# Side-chain requirements of a minibinder for a KTSC domain

The target is a KTSC domain-containing protein from a bacterium of the Terrabacteria group.

Target sequence: MILNIKEDRTMQMIDVDSSMLSSVGYDSATQTLRTVFNSGKTYDYFKVSQEVYDELIASESKGRYMRDEIIDMYSYQQVKRKSKY

The binder is a 92-residue miniprotein that meets it with two helices.

Starting design: QIPYNLLDPRQKNERRLEKLQHRLADAQGDLARFKRHRAEAAARIANPAGGDNLAEGQQDFATLTRLIGKTKALIAELKAEIAEARAIVEAQ

Predicted structure:
């Protein structure tokens, strides 16, 4: 693994209790949603409004919200990280 | 591929069903992978070779046990959504 400094950018992440997600974070200046999945994969979703992020956080099932409202609706990029597991 | 917003309702439901099935397969693969890694952690716990191997094995085992539980819950959710989506497609 070669160090990628841009992939190590700090974004304030919060832990969540979800069947799909381990943590989520949002950067309102860039409108970027970062999700860390329980699989170990991390994705950035772009042009995500603050309102959508607030709905994700408030949802009773973050996994279903992701599947219904985020995964197929926003452009995204996988953030390169070593998978611990 | 026809863009999603140009699909008729049956085509939208069929596309959703296909995506759910793909996500289920991925989750089942993750479950199998986590179970393999938990077995490896258990082996390290049973036969530590020095250093921090026992503590690391115990941490990994606990984390993987939690991830296995979450992944099983996700699989159950996906199976329920697939059954729901399949019923809608078959009614159309």
């Amino acid at each position: 693994m070669i160090l990628n400094i841009k992939e190590d950018r700090t974004m304030q992440m919060i832990d969540v209790d979800s069947s799909m997600l381990s943590s989520v974070g949002y950067d309102s200046a860039t409108q970027t949603l970062r999700t860390v999945f329980n699989s170990g994969k991390t994705y950035d979703y772009f042009k995500v409004s603050q309102e959508v992020y607030d709905e994700l956080i408030a949802s009773e099932s973050k996994g279903r919200y992701m599947r219904d409202e985020i995964i197929d609706m926003y452009s995204y990029q996988q953030v390169k990280r070593k998978s611990k597991y | 591929q026809i863009p999603y917003n140009l699909l008729d309702p049956r085509q939208k439901n069929e596309r959703r069903l296909e995506k759910l099935q793909h996500r289920l397969a991925d989750a089942q693969g993750d479950l199998a992978r986590f179970k393999r890694h938990r077995a490896e952690a258990a082996a390290r716990i049973a036969n530590p070779a020095g250093g921090d191997n026992l503590a690391e094995g115990q941490q990994d085992f606990a984390t993987l046990t939690r991830l296995i539980g979450k992944t099983k819950a996700l699989i159950a959710e996906l199976k329920a959504e697939i059954a729901e989506a399949r019923a809608i497609v078959e009614a159309q």

The site on the target includes a patch around Ser19 and Met20, a charged stretch containing Arg64, Arg67, Asp68 and Asp72, and the loop residues Asn38 and Ser39 together with the terminal Tyr85. All structures are computed, and the effect of each mutation is inferred from a prediction of the interface rather than measured. Each trial mutates the working design, the best variant so far, and is compared with it.

## The Ser19 patch and the target's arginines

The first trial mutates alanine 73 to threonine on the binder's second helix, where the alanine only grazes target Ser19. Predicted affinity increases, and the mutation joins the working design. Thr73 rests against Ser19, although binder Leu74 loses its contact with target Met20. The larger, branched side chain probably fills space that a methyl group leaves open.

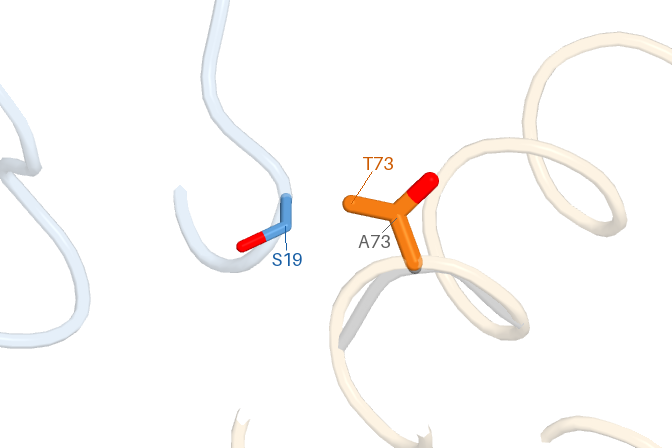
Alanine 73 to threonine beside Ser19, with the old side chain in gray, the new one in orange and the target in blue. Throughout, dashed lines are the polar contacts of just the one model drawn; the discussion ignores those that don't recur across predictions.

Further along this helix, the second trial changes glutamate 81 to valine. The glutamate lies against target Arg64 and forms salt bridges with Arg64 and Arg67, but also sits near the like charge of Asp68. Predicted affinity decreases sharply, and the binder can no longer be placed reliably. Losing the salt bridges plausibly costs more than relieving the repulsion gains.

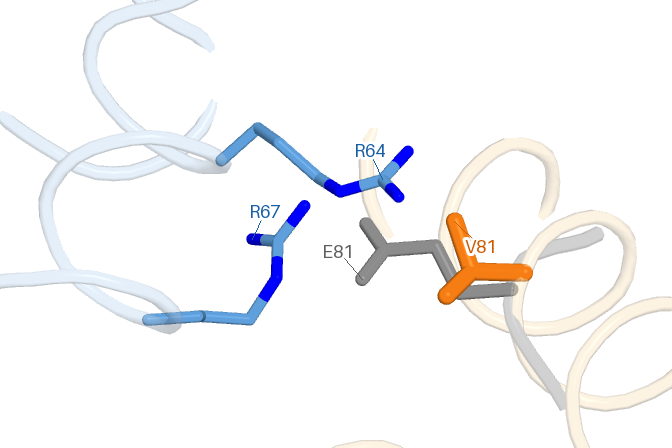
Glutamate 81 to valine, laid onto the earlier pose, with target Arg64 and Arg67.

## Polar contacts at Ser39, Ser19 and Tyr85

The third trial mutates aspartate 30 to histidine on the first helix, where the aspartate makes only marginal contact with target Ser39. The result is a large decrease in predicted affinity, with no dependable binding geometry. So slight a contact does not explain the loss, though the bulkier ring or the missing charge may contribute.

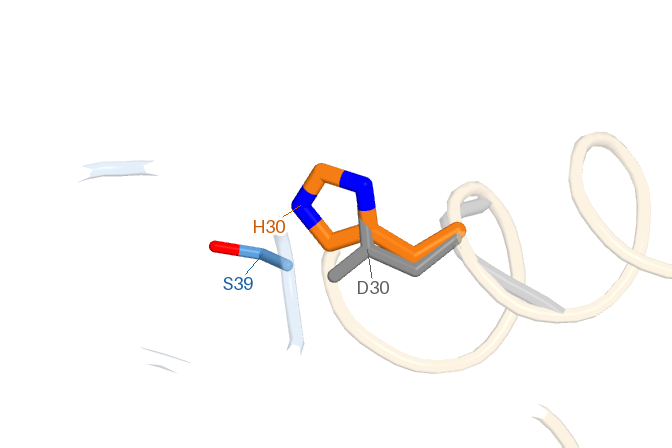
Aspartate 30 to histidine, laid onto the earlier pose, with target Ser39.

Glutamate 77 to threonine, the fourth trial, replaces a second-helix residue that hydrogen bonds to target Ser19 and pairs with Arg67. Predicted affinity decreases greatly, and the arrangement of the complex becomes uncertain. Threonine is short and neutral, so it presumably cannot complement the arginine, and its branching is less suited to a helix.

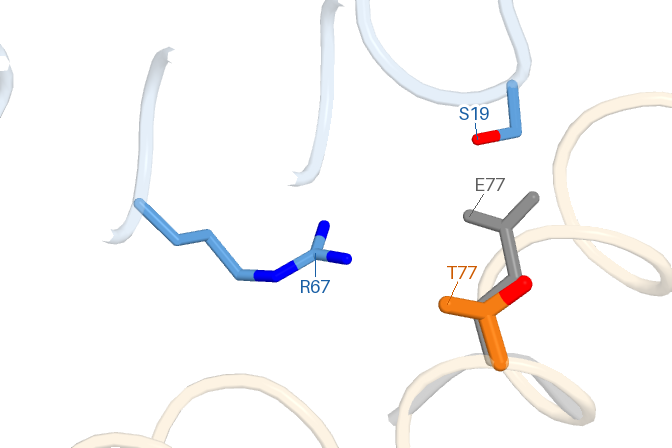
Glutamate 77 to threonine, superposed on the earlier pose, with target Ser19 and Arg67.

The fifth trial changes arginine 33 to leucine. From the first helix, the arginine donates hydrogen bonds to the target backbone at Ser39 and Tyr85. A steep decrease in predicted affinity follows, and no trustworthy pose emerges. A leucine side chain cannot make these bonds, which may help fix the binder against the target's loop and terminus.

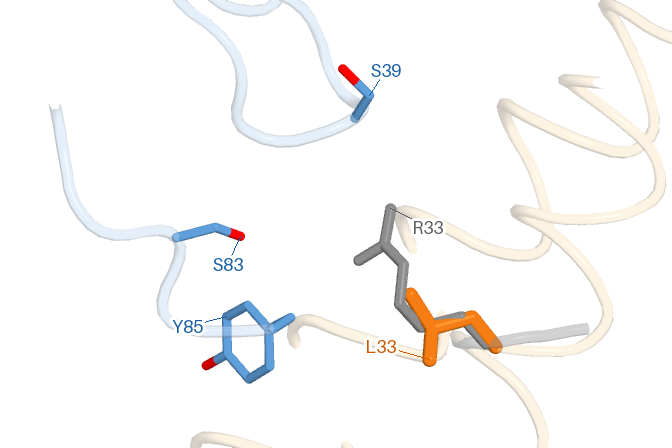
Arginine 33 to leucine, laid onto the earlier pose, with target Ser39, Ser83 and Tyr85.

In the sixth trial the mutation is aspartate 60 to tryptophan, on the second helix. The aspartate forms a salt bridge with target Lys84 and both touches and hydrogen bonds to Tyr85. Predicted affinity decreases severely, leaving the binder's position unresolved. The large indole probably crowds Tyr85 while removing the polar contacts. The working design still carries only Thr73 as a change.

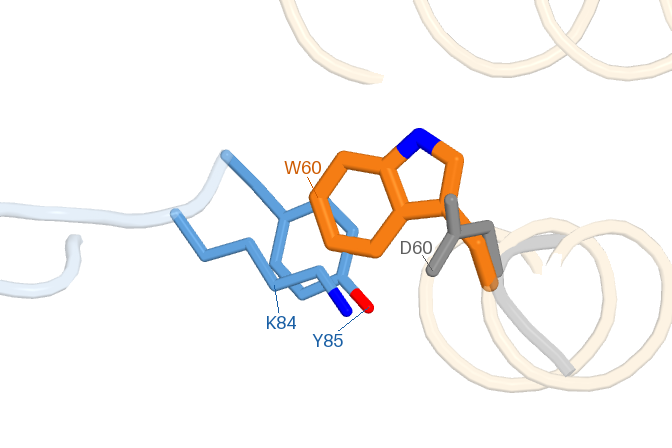
Aspartate 60 to tryptophan, superposed on the earlier pose, with target Lys84 and Tyr85.

## The surface around Arg67

The seventh trial mutates arginine 16 to lysine on the first helix. The arginine pairs with target Asp68 but lies close to the positive Arg64. Predicted affinity increases, and Lys16 is carried forward. The lysine remains near Arg64 and shows no salt bridge in this structure, so the contacts do not account for the gain.

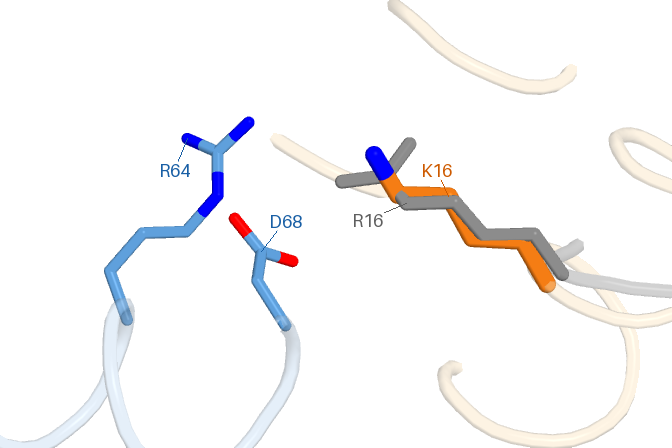
Arginine 16 to lysine, with target Arg64 and Asp68.

The eighth trial combines lysine 19 to arginine with arginine 23 to leucine, both on the first helix. The lysine lies against target Asp72 in a salt bridge, and the original arginine touches Ile71. Predicted affinity increases greatly, and both mutations enter the working design. Binder Arg19 keeps the Asp72 contacts, reaches Ile71 and hydrogen bonds to the backbone of Arg67, while binder Leu23 settles against target Met20 and Arg67. Leucine plausibly suits the methionine and the arginine's aliphatic stem, and a guanidinium offers more hydrogen bonding than an amine, but this trial cannot divide the credit.

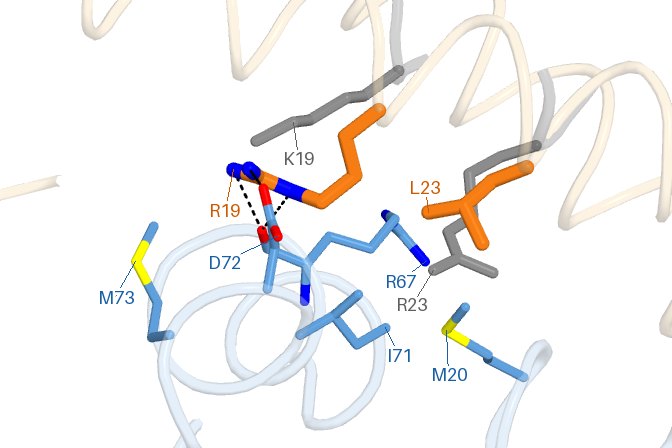
Lysine 19 to arginine and arginine 23 to leucine, with target Met20, Arg67, Ile71 and Asp72.

Glutamate 81 to leucine, the ninth trial, revisits the partner of target Arg64 and Arg67. There is a large decrease in predicted affinity. Leu81 touches Arg67 but forms no salt bridge, and binder Arg19 loses its backbone hydrogen bond as nearby contacts rearrange. As with valine, a hydrocarbon seems a poor substitute for negative charge beside these arginines.

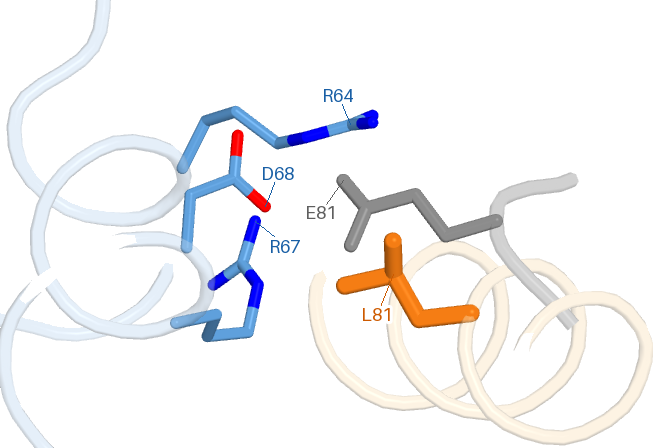
Glutamate 81 to leucine, with target Arg64, Arg67 and Asp68.

The tenth trial changes glutamate 77 to aspartate, shortening the side chain that links target Ser19 and Arg67. Predicted affinity is essentially unchanged, and the working design keeps glutamate. Asp77 scarcely reaches either partner. Set beside the threonine result, this suggests that a nearby negative charge, or the absence of branching next to the backbone, matters more than the exact bonds.

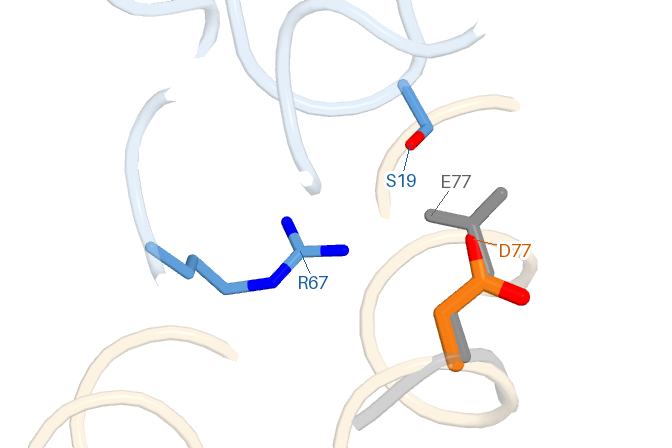
Glutamate 77 to aspartate, with target Ser19 and Arg67.

## The flanks at Asp72 and Asp17

The eleventh trial pairs arginine 19 to isoleucine with lysine 70 to glycine. The arginine engages target Arg67, Ile71 and Asp72, while the lysine, on the second helix, forms a salt bridge with Asp17 and a hydrogen bond to the Ser18 backbone. Predicted affinity decreases sharply. Ile19 still touches Ile71 and Asp72, Gly70 merely brushes target Asn38, and the binder shifts so that its Leu23 leaves Met20 and Arg67. Lost polar contacts and a helix loosened by glycine could both contribute.

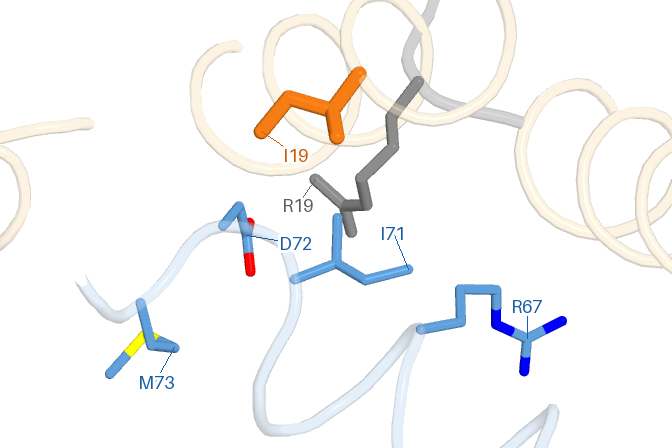
Arginine 19 to isoleucine, with target Arg67, Ile71, Asp72 and Met73.

Lysine 16 to arginine and arginine 44 to glutamine make up the twelfth trial. In the working design the lysine now pairs with target Asp68 while staying near Arg64, and binder Arg44 has no persistent contact. Predicted affinity holds level, so neither is adopted. Arg16 reproduces the lysine's contacts and Gln44 stays clear of the target. The earlier advantage of lysine may depend on the surrounding sequence.

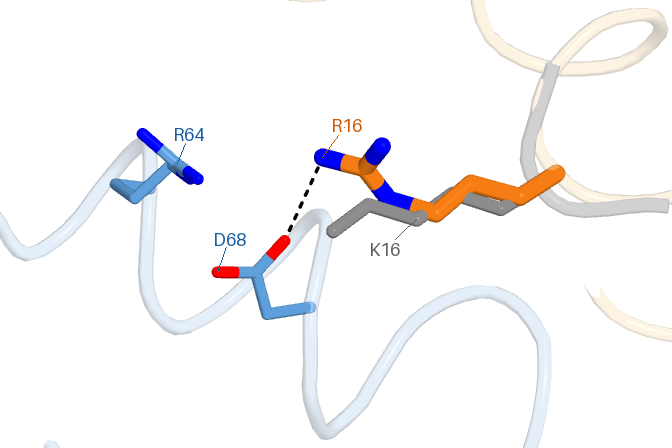
Lysine 16 to arginine, with target Arg64 and Asp68.

The thirteenth trial repeats lysine 16 to arginine, beside target Arg64 and Asp68, and adds lysine 70 to histidine at the contact with Asp17 and Ser18. Predicted affinity is about the same, and the working design stands. Arg16 again matches the lysine. His70 gives up the salt bridge but keeps the backbone hydrogen bond and lies against target Ser18 and Ser19, which may compensate.

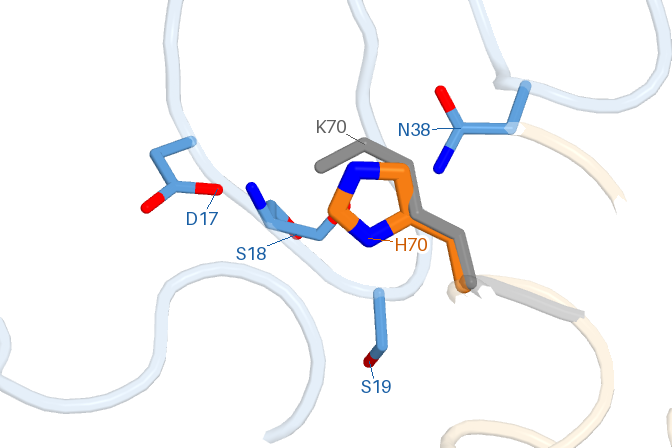
Lysine 70 to histidine, with target Asp17, Ser18, Ser19 and Asn38.

The fourteenth trial mutates lysine 16 to glutamine and glutamate 81 to tyrosine, replacing the partners of target Asp68 and of Arg64 and Arg67, respectively. Predicted affinity decreases. Gln16 reaches Asp72 and the Arg67 backbone, and Tyr81 spreads over target Gly63, Arg64 and Arg67, with hydrogen bonds involving the backbone. However, the salt bridges at both positions disappear, and binder Leu23 leaves Met20 and Arg67. The new contacts apparently fail to repay these losses, though neither mutation can be blamed alone.

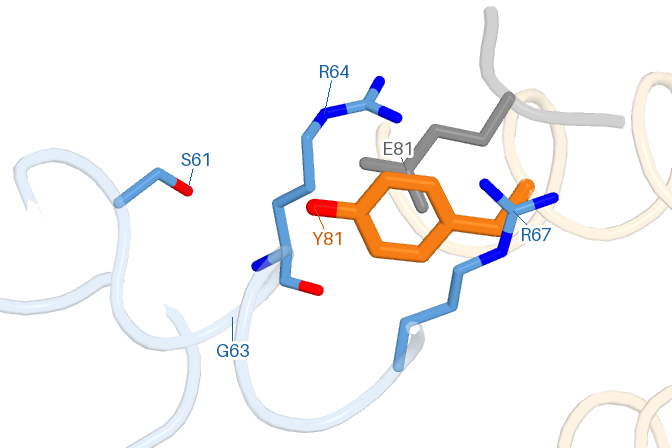
Glutamate 81 to tyrosine, with target Ser61, Gly63, Arg64 and Arg67.

## The Tyr85 pocket and the periphery

Arginine 44 to glutamate, the fifteenth trial, reverses a first-helix charge that has no lasting contact with the target. Predicted affinity barely moves, and the mutation is not kept. Glu44 also finds no partner, which probably explains the tolerance. Binder Arg19 loses its backbone hydrogen bond here at no evident cost.

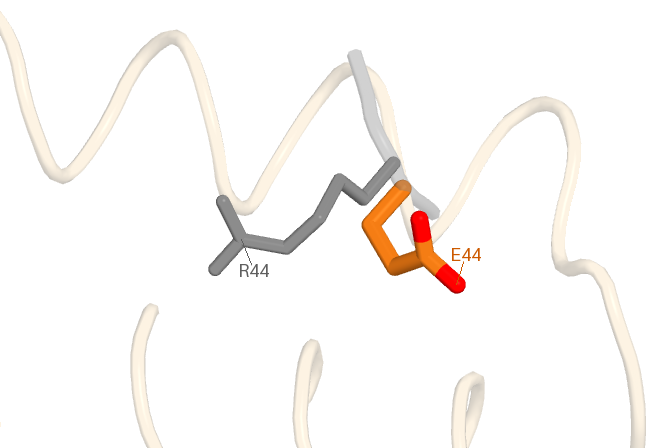
Arginine 44 to glutamate, with no target residue near enough to draw.

The sixteenth trial changes histidine 37 to phenylalanine, where the first helix rests against target Tyr85. No appreciable change in predicted affinity results, and histidine stays. Phe37 makes the same contact, suggesting that the ring matters more than its nitrogens.

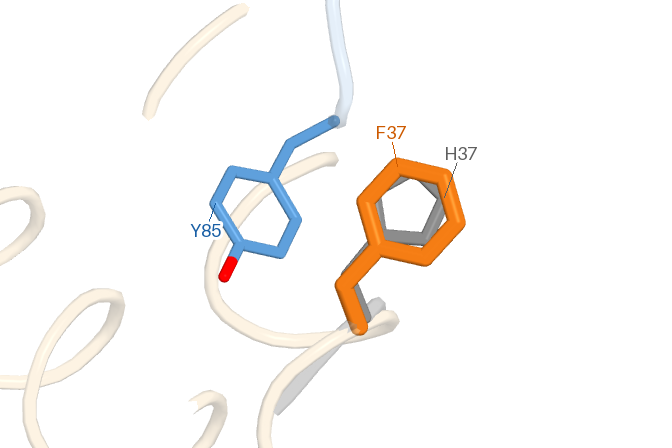
Histidine 37 to phenylalanine, with target Tyr85.

In the seventeenth trial, alanine 42 to lysine accompanies glutamate 90 to alanine. The positions lie on different helices, and neither steadily touches the target. Predicted affinity remains similar, and both mutations are set aside. The new residues also stay outside the interface, where charge appears to matter little.

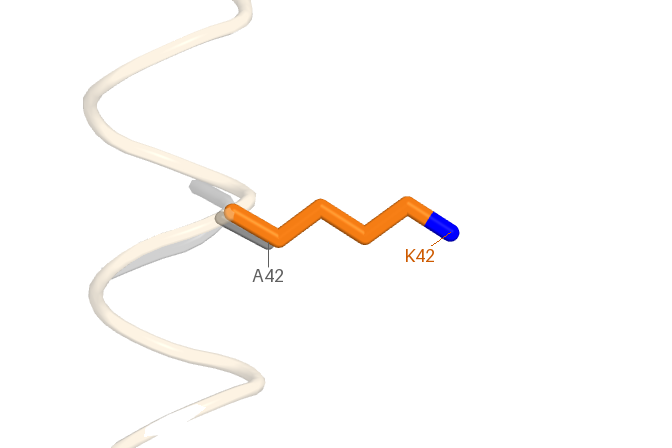
Alanine 42 to lysine, with no target residue near enough to draw.

The eighteenth trial mutates glutamate 84 to aspartate, shortening a second-helix residue that pairs with target Arg64. Predicted affinity is comparable, so glutamate is retained. Asp84 loses the salt bridge, which may be dispensable because binder Glu81 still pairs with the same arginine.

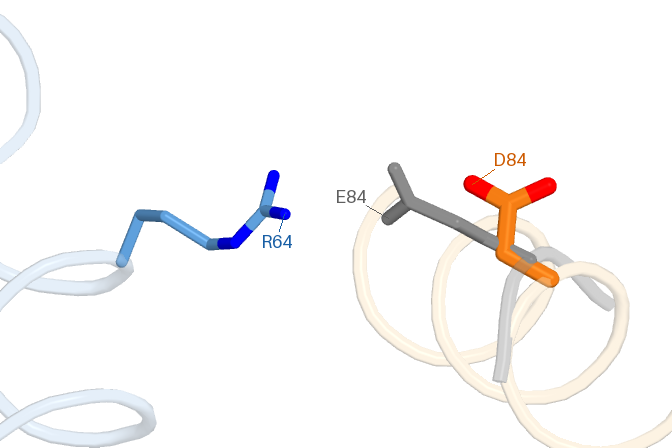
Glutamate 84 to aspartate, with target Arg64.

The nineteenth trial joins tyrosine 4 to leucine with arginine 19 to glycine. The tyrosine, in a binder loop, touches target Met73, and the arginine contacts Arg67, Ile71 and Asp72. Predicted affinity stays about level, and the working design is unaltered. Leu4 keeps the Met73 contact, Gly19 hardly reaches Asp72, and binder Glu81 gains packing against Arg67. Arg19 thus seems dispensable in this setting, which hints, without proving it, that Leu23 drove the eighth trial's gain.

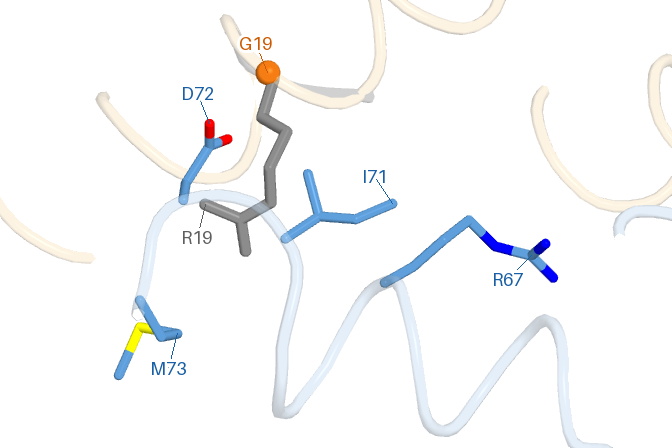
Arginine 19 to glycine, with target Arg67, Ile71, Asp72 and Met73.

## The interface as a whole

The best design is that of the eighth trial, which carries Lys16, Arg19, Leu23 and Thr73. Its predicted affinity is far above that of the start, and its interface is modelled with confidence.

Final design: QIPYNLLDPRQKNERKLERLQHLLADAQGDLARFKRHRAEAAARIANPAGGDNLAEGQQDFATLTRLIGKTKTLIAELKAEIAEARAIVEAQ

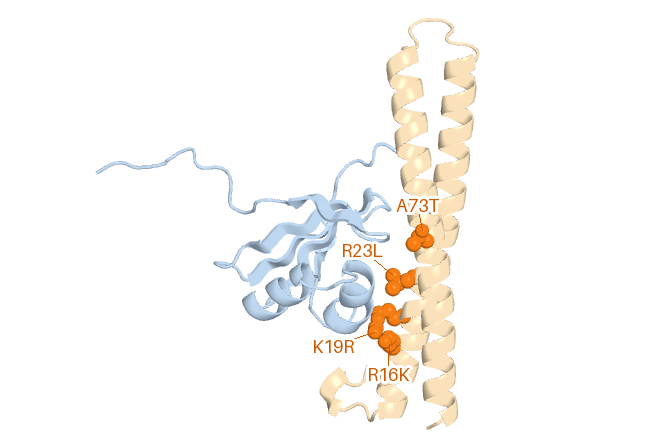
The final complex, with the target in pale blue, the binder in pale orange and side chains that differ from the start as orange spheres.

The predictions favor acidic binder residues facing target Arg64 and Arg67: glutamate at position 81, and glutamate or aspartate at 77. Nearby, they favor threonine at 73 against target Ser19, and leucine at 23 against target Met20 and Arg67, a residue introduced only together with Arg19. Around target Ser39 and Tyr85, they favor keeping binder Asp30, Arg33 and Asp60, with either histidine or phenylalanine at 37. Binder Phe34, Thr63, Leu64 and Leu67 also surround the tyrosine but are untested.

Binder position 16 suits a basic residue, with lysine at least as good as arginine, and position 70 accepts lysine or histidine, both of which reach the target backbone. Positions 42, 44, 84 and 90 tolerate the changes tried. The predictions disfavor neutral replacements at 77 and 81, bulky rings at 30 and 60, leucine at 33, and isoleucine at 19 combined with glycine at 70.